The target was a sulfotransferase domain-containing protein from Panpulmonata: MKKCQVYIAASSPSVLTVSTVHSAAVPRLLGSISDVTDTTPPSSLKILILSYMRSGSTLCGDILQAHPDVFYVYEPLLYLWDYYVPHKHLQGASVRQRTKHFWRQSKPYLPEPLDFLDYMFGCNMTTYNVEFLTNVWHSWDFSAVDCFNRWEHGNVLVNLTQDCVDRLHQRCLNKTIVQKVVRLSMAEADVYLQRDPDVRIIHLIRDPRGILLSRMRFNQKTSGEMHKNYTNICRRMWEDIRVSREIAEKHWGRILTIRYEDLAQHPFSLTTILYRFVGLDVLPGVKSYVRSITSSERFRSNGKVMAKKTARKYPFKTAYRWRHELPFPLAREVDQTCRKVLNAMGYISYPTEQQLRNVNIPAKLNSYGKGLMTAQMV

The starting design was a 66-residue minibinder: MTEDEARLEYLRLLRKHMGLDGDDDDGDSEVVALAEEDSEESFERFYKLGKEIMRKAYEELMKKLK

Modelled complex:
Amino acid sequence: MKKCQVYIAASSPSVLTVSTVHSAAVPRLLGSISDVTDTTPPSSLKILILSYMRSGSTLCGDILQAHPDVFYVYEPLLYLWDYYVPHKHLQGASVRQRTKHFWRQSKPYLPEPLDFLDYMFGCNMTTYNVEFLTNVWHSWDFSAVDCFNRWEHGNVLVNLTQDCVDRLHQRCLNKTIVQKVVRLSMAEADVYLQRDPDVRIIHLIRDPRGILLSRMRFNQKTSGEMHKNYTNICRRMWEDIRVSREIAEKHWGRILTIRYEDLAQHPFSLTTILYRFVGLDVLPGVKSYVRSITSSERFRSNGKVMAKKTARKYPFKTAYRWRHELPFPLAREVDQTCRKVLNAMGYISYPTEQQLRNVNIPAKLNSYGKGLMTAQMV
Amino acid sequence: MTEDEARLEYLRLLRKHMGLDGDDDDGDSEVVALAEEDSEESFERFYKLGKEIMRKAYEELMKKLK
């Protein structure tokens, strides 16, 4: 069909020779990220993947940790924030303050969530710090050290020794450190950009209609409860986009905003852009890995496998399942509630169900993210 | 198998056992979605499920190293 090329576009003018291509729209420049990463050896970048639940953040993290020079930390804030989840339902902003107080009563010292990310970026591996990590086995380096593979019933940190932590520390040193978070705001992430010039943010966004369907498939609850969930996610996404625009010029070249749908549809091009952004080469092993996890076409071994896949009737591409399965009234509600996010990210609204279900009508524009550094189809 | 090859195979096996083998998932697992629910019971299930997925992926990797 149409040939797709994905480029990193800059909205700020820098050099007229870069913007030689005529455009009547918002100026989007093909920028070079490598100049920002040209630091002295052994300088390694510190990468924060900032995203949202059901937005493809695990895919993004896995693509990056496929590189042997990446040290990957999966959702390091999950335990610190969600340890007291039952208590969060009591209060809004004050819940965070009361949860912090409760933790200090229950444990002699709890790290602040923002300080904890600095500990990981600095390879500050101690038995105390590592105790607060959960699901460490999402990360290859954590699984490769033998101290986490002796899990017993209900015990996560059994036999965590200083020797095991020291080995983890050695694996962290001199690596590009990538931390994936789904509970951090862009305003909070800006603290890291201000503190350390080696910090870069990958802001991964997904169409909230796709997020909603993904959450509905997991949760059997009524659409009324799902309505409350997507309203909150769109508020968070809009605030993060707004903050990104406010800080973009101060930190230009250090925040890359991408759409999950582009990563899903153009995984090799987006992998190339991601790897340039993090200062690493796309190795043959990384290419092979991306192929292995993004192709829905296996070997054409028999019709039985093909028939089983096609028995679902509609495309196996997760990115756009919502076009067929999301009830139209809910899609309309998301289009209205999340209007600012859709507009900023170039997602197309559908006034009618016929338009929603007609896959020949695009779901997104090629150009998006005014005021942001993005990966766009050109 | 080299360590780089083991890394890539582990990541593939992990996605397989999380149900992310390119069929119906968007890159986040049921494990991650359980953690977003606002209950201690969901957090405990999330924790136990994650450990089981990782154990299966690791055991399958070790069989391939033989």
């Amino acid at each position: 069909m149409k040939k797709c090329q994905v480029y990193i576009a800059a909205s700020s003018p820098s050099v007229l020779t870069v913007s030689t291509v005529h455009s009547a729209a918002v100026p989007r420049l093909l920028g070079s990220i490598s100049d920002v990463t040209d630091t002295t050896p052994p300088s390694s970048l510190k990468i924060l993947i900032l995203s949202y639940m059901r937005s493809g953040s695990t895919l993004c993290g896995d693509i990056l940790q496929a590189h042997p020079d990446v040290f990957y930390v999966y959702e390091p804030l999950l335990y610190l924030w969600d340890y007291y989840v039952p208590h969060k339902h009591l209060q809004g902003a004050s819940v965070r303050q009361r949860t912090k107080h409760f933790w200090r009563q229950s444990k002699p010292y709890l790290p602040e969530p923002l300080d904890f990310l600095d500990y990981m970026f600095g390879c500050n591996m101690t038995t105390y710090n590592v105790e607060f990590l959960t699901n460490v086995w999402h990360s290859w380096d954590f699984s490769a050290v033998d101290c986490f593979n002796r899990w017993e019933h209900g015990n996560v940190l059994v036999n965590l020794t200083q020797d095991c932590v020291d080995r983890l520390h050695q694996r962290c040193l001199n690596k590009t450190i990538v931390q994936k978070v789904v509970r951090l705001s862009m305003a909070e992430a800006d603290v890291y950009l201000q503190r350390d010039p080696d910090v870069r943010i990958i802001h991964l966004i997904r169409d909230p209609r796709g997020i909603l369907l993904s959450r509905m498939r997991f949760n059997q609850k009524t659409s009324g409860e799902m309505h409350k969930n997507y309203t909150n996610i769109c508020r968070r996404m809009w605030e993060d986009i707004r903050v990104s625009r406010e800080i973009a010029e101060k930190h230009w070249g250090r925040i890359l905003t991408i759409r999950y749908e582009d990563l899903a549809q153009h995984p090799f091009s987006l992998t190339t852009i991601l790897y340039r952004f993090v200062g690493l080469d796309v190795l043959p092993g990384v290419k092979s890995y991306v192929r292995s996890i993004t192709s829905s076409e296996r070997f054409r071994s028999n019709g039985k496998v093909m028939a089983k896949k096609t028995a679902r009737k509609y495309p196996f591409k997760t990115a756009y399942r919502w076009r067929h399965e999301l009830p139209f009234p809910l899609a309309r509600e998301v289009d209205q509630t999340c209007r600012k996010v859709l507009n900023a990210m170039g997602y197309i609204s559908y006034p009618t169900e016929q338009q929603l279900r007609n896959v020949n009508i695009p779901a997104k524009l090629n150009s998006y993210g005014k005021g942001l550094m993005t990966a766009q189809m050109v | 198998m080299t360590e780089d090859e083991a890394r890539l195979e582990y990541l593939r096996l992990l996605r397989k056992h999380m149900g992310l083998d390119g069929d119906d998932d968007d890159g986040d697992s049921e494990v991650v979605a359980l953690a977003e629910e606002d209950s201690e019971e969901s957090f405990e299930r999330f924790y136990k499920l994650g450990k089981e997925i990782m154990r299966k992926a690791y055991e399958e990797l070790m069989k391939k190293l033989k």

The site mixed hydrophobic surfaces with positive charge. The binder's first helix lay along target Ala66, Tyr289 and Trp140, and an acidic loop ran among target Arg54, Arg206 and Arg217. Its second helix met target Met53 and Phe218, and its third reached target Trp137. Every structure and outcome here was computed, and none was measured.

## Round 1

We began with E36W in the second helix and M54L in the third, which were predicted to leave binding about unchanged. Trp36 kept the contact with target Met53 and added Arg183, while position 54 traded target Trp137 for Val145 as the pose shifted. The starting design remained the template, our running best.

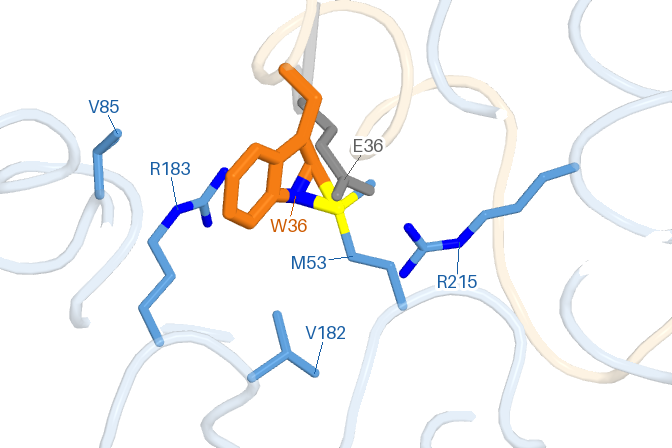
E36W near target Met53 and Arg183, with the old side chain gray, the new one orange and target residues blue. Dashes in these pictures mark polar contacts in a single prediction; the discussion ignores those that don't recur across predictions.

## Round 2

R7V in the first helix, paired with M54Y, was predicted to diminish binding sharply. Binder Arg7 had formed a salt bridge with target Asp141 and a hydrogen bond to the Gln65 backbone. Valine's side chain could do neither, though tyrosine might also have crowded target Trp137. No reliable pose emerged, and the template stayed.

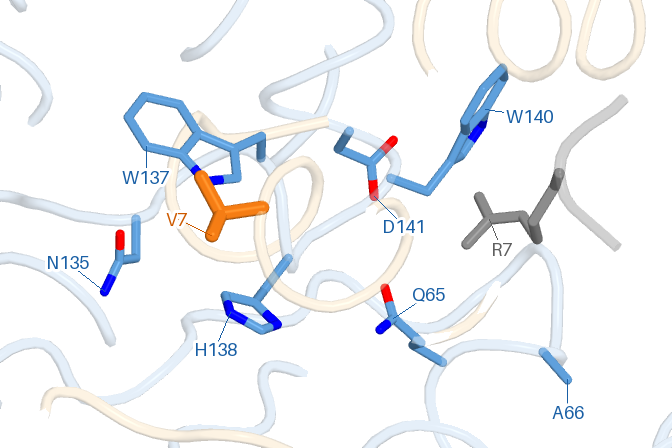
R7V laid onto the earlier pose, near target Gln65, Trp140 and Asp141.

## Round 3

With D26E in the acidic loop and Y58F in the third helix, predicted binding held level. The longer Glu26 exchanged a salt bridge to target Arg206 for hydrogen bonds to Thr58. Binder Phe58, lacking a hydroxyl, lost the hydrogen bond to target Asn149. Neither edit was kept.

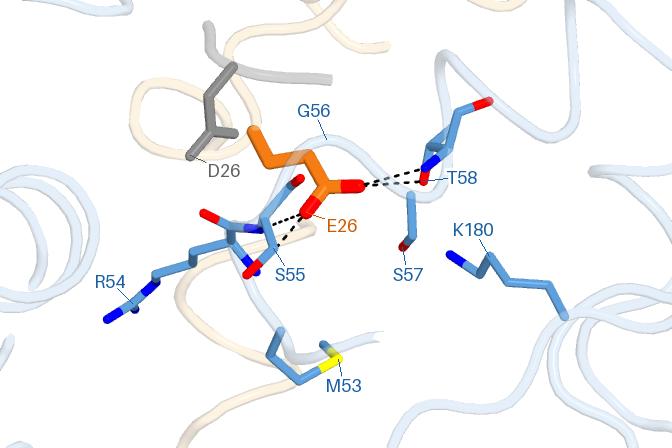
D26E near target Arg54, Gly56 and Thr58.

## Round 4

Next came G27D in the loop and E36D, with little predicted effect on binding. Asp27 reached target Arg206, where glycine had only grazed the site, and binder Asp36 left target Met53 for Arg215. The cost of stripping water from these charges may have offset the new salt bridges. The template stood.

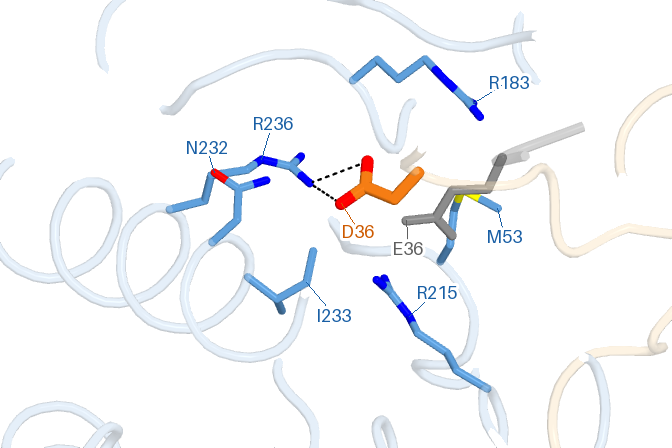
E36D near target Met53, Arg183 and Arg215.

## Round 5

L8Q in the first helix and D26Y were predicted to diminish binding greatly, and were dropped. Binder Leu8 had nestled against target Ala66, Gly285 and Tyr289, while binder Asp26 had paired with target Arg206. Losing either hydrophobic packing or negative charge could have hurt, but the variant could not be placed reliably.

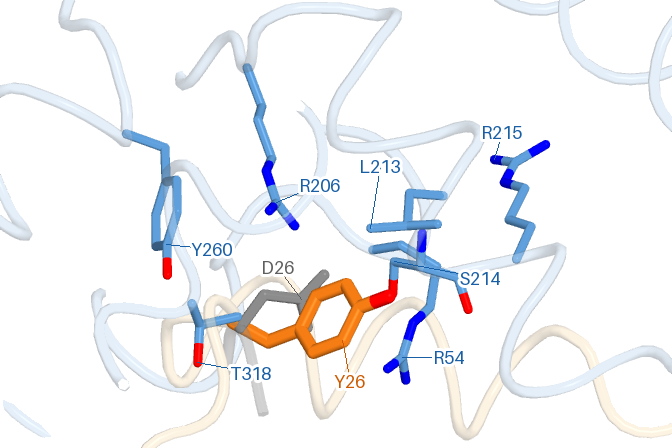
D26Y laid onto the earlier pose, near target Arg54, Arg206 and Tyr260.

## Round 6

Two first-helix edits, E3Q and R7T, were predicted to diminish binding severely, so neither went forward. They removed the charges that had paired with target Arg171 and Asp141, respectively, and left no trustworthy pose. A second failure on replacing binder Arg7 suggested it mattered, although it had not been changed alone.

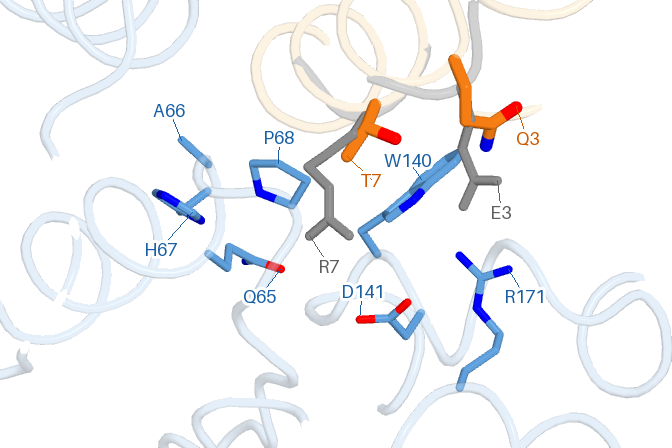
R7T and E3Q laid onto the earlier pose, near target Asp141 and Arg171.

## Round 7

G27D returned alongside V31L in the second helix, and predicted binding hardly moved. This time Asp27 hydrogen-bonded with target Arg54, and binder Leu31 reached target Trp137, where valine had lacked a stable partner. Contacts lost with target His67 and Asn149 may have cancelled the gains. The template was unchanged.

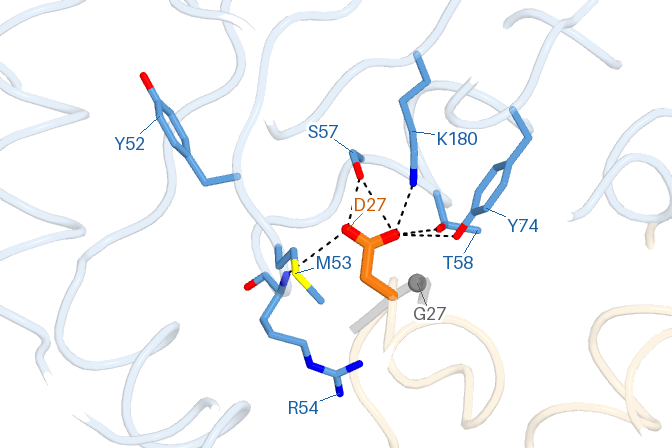
G27D near target Arg54 and Thr58, with the old binder laid onto the new pose.

## Round 8

Together, D28E in the loop and G50S in the third helix were predicted to boost binding. Position 28 left target Arg54 and formed salt bridges with Arg217 and Arg321, plausibly helped by glutamate's longer reach. Binder Ser50, like the glycine before it, only brushed the target. The pose also shifted, and both edits entered the template.

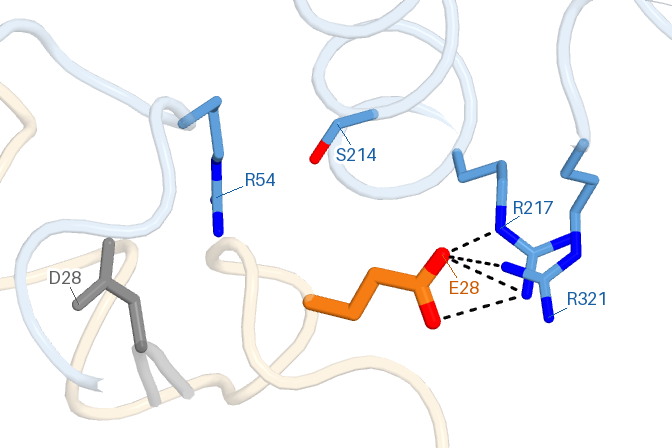
D28E near target Arg54, Arg217 and Arg321, with the old binder laid onto the new pose.

## Round 9

On that template, D38E in the second loop and Y47K in the third helix were predicted to boost binding. Tyr47 had hydrogen-bonded to target Asn135, whereas lysine lay against target Tyr79 and paired with Asp82. Position 38 had no lasting contact before or after, making the new charge pair the likelier explanation. Both edits were carried forward.

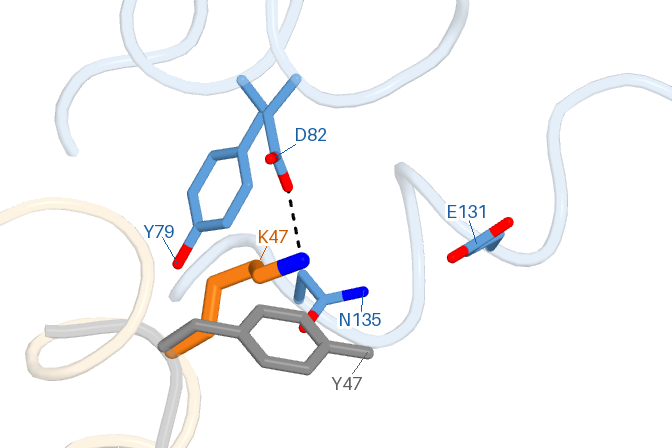
Y47K near target Tyr79, Asp82 and Asn135.

## Round 10

The third-helix neighbours S50M and K51H were predicted to diminish binding. Met50 touched target Trp137, as serine did in the template. Binder His51 gained a hydrogen bond to the target's Thr134 backbone but lost lysine's salt bridge to Glu152. A mostly neutral histidine probably suited that acidic partner less well, and the pair was set aside.

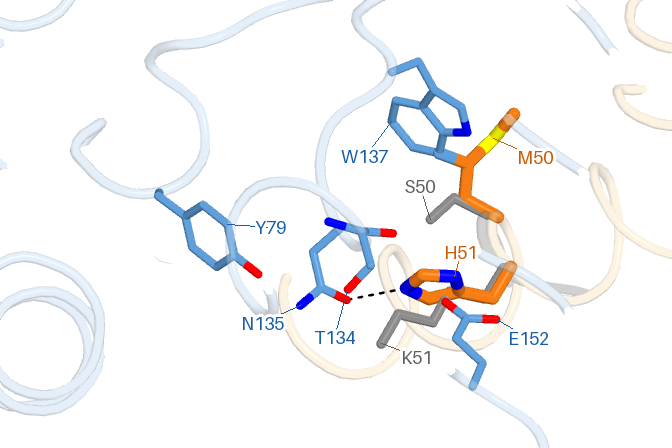
K51H and S50M near target Thr134, Trp137 and Glu152.

## Round 11

L8W, with E40S in the third helix, was predicted to diminish binding steeply. Trp8 kept leucine's target partners and added a hydrogen bond to the Ala66 backbone, while position 40 remained peripheral. The contacts did not readily explain the loss, though the bulky ring may have forced the accompanying pose shift. The template stayed.

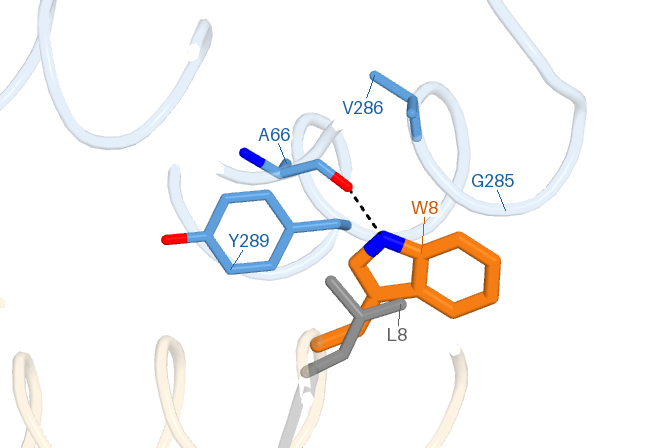
L8W near target Ala66, Gly285 and Tyr289.

## Round 12

For L14S in the first helix plus M54Q, the prediction was greatly diminished binding. Ser14 gained a hydrogen bond to target His138, where the template's leucine had no stable contact. Binder Met54 had rested against target Trp137 and Trp140, but glutamine kept only Trp137. Two polar replacements probably suited this aromatic patch poorly, and neither was retained.

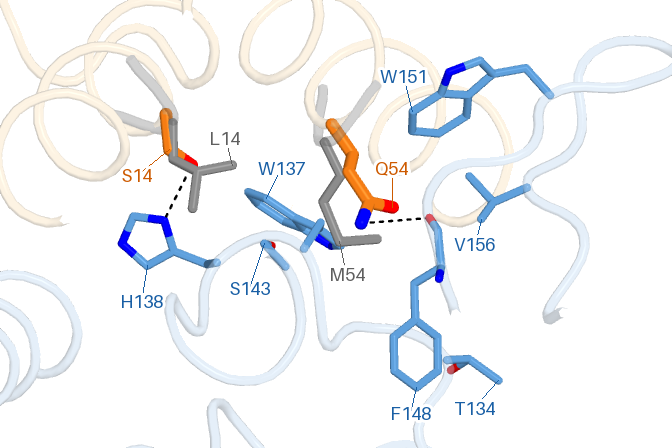
M54Q and L14S near target Trp137, His138 and Phe148.

## Round 13

E3P in the first helix and D23L in the acidic loop were predicted to boost binding, and both were kept. Pro3 gave up a salt bridge to target Arg171 but also removed a like charge beside Asp141. Binder Asp23 had offered only a backbone hydrogen bond to target Thr318. Leucine instead settled against target Leu59, Ala264 and Thr294, plausibly burying hydrophobic surface.

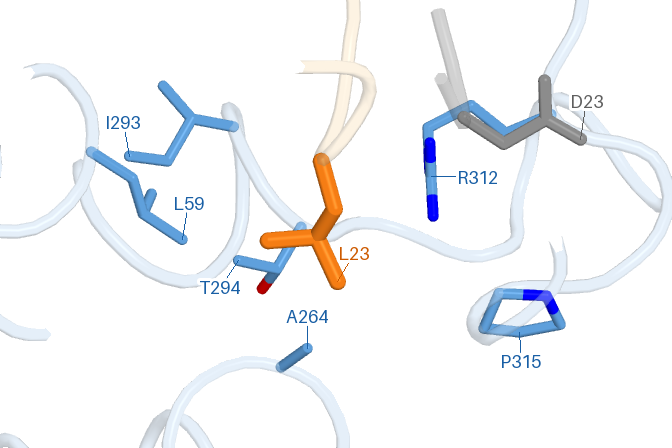
D23L near target Leu59, Ala264 and Thr294, with the old binder laid onto the new pose.

## What the predictions favored

The best design carried E3P, D23L, D28E, D38E, Y47K and G50S, together predicted to boost binding greatly over the start: MTPDEARLEYLRLLRKHMGLDGLDDDGESEVVALAEEESEESFERFKKLSKEIMRKAYEELMKKLK

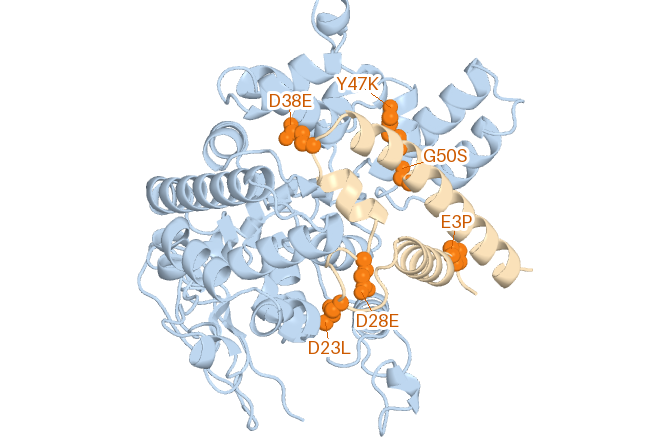
The final complex, with the target pale blue, the binder pale orange and side chains changed from the start as orange spheres.

Because edits came in pairs, lessons about single positions remained inferences. On the binder's first helix, the predictions favored arginine at 7, bonding to the target's Gln65 and Ala66 backbone, and a moderately sized hydrophobic leucine at 8. In the loop, they favored leucine at 23 for the patch around target Leu59, with acids at 25, 26 and 28 facing target Arg206, Arg321 and Arg217.

On the third helix, they favored lysines at 47 and 51, opposite target Asp82 and Glu152, and methionine or leucine at 54 near the target's tryptophans. Positions 27 and 36 tolerated change without evident reward. What they disfavored were variants that shortened binder Arg7, made position 8 polar or bulky, removed the charge at 51, or put glutamine or tyrosine at 54.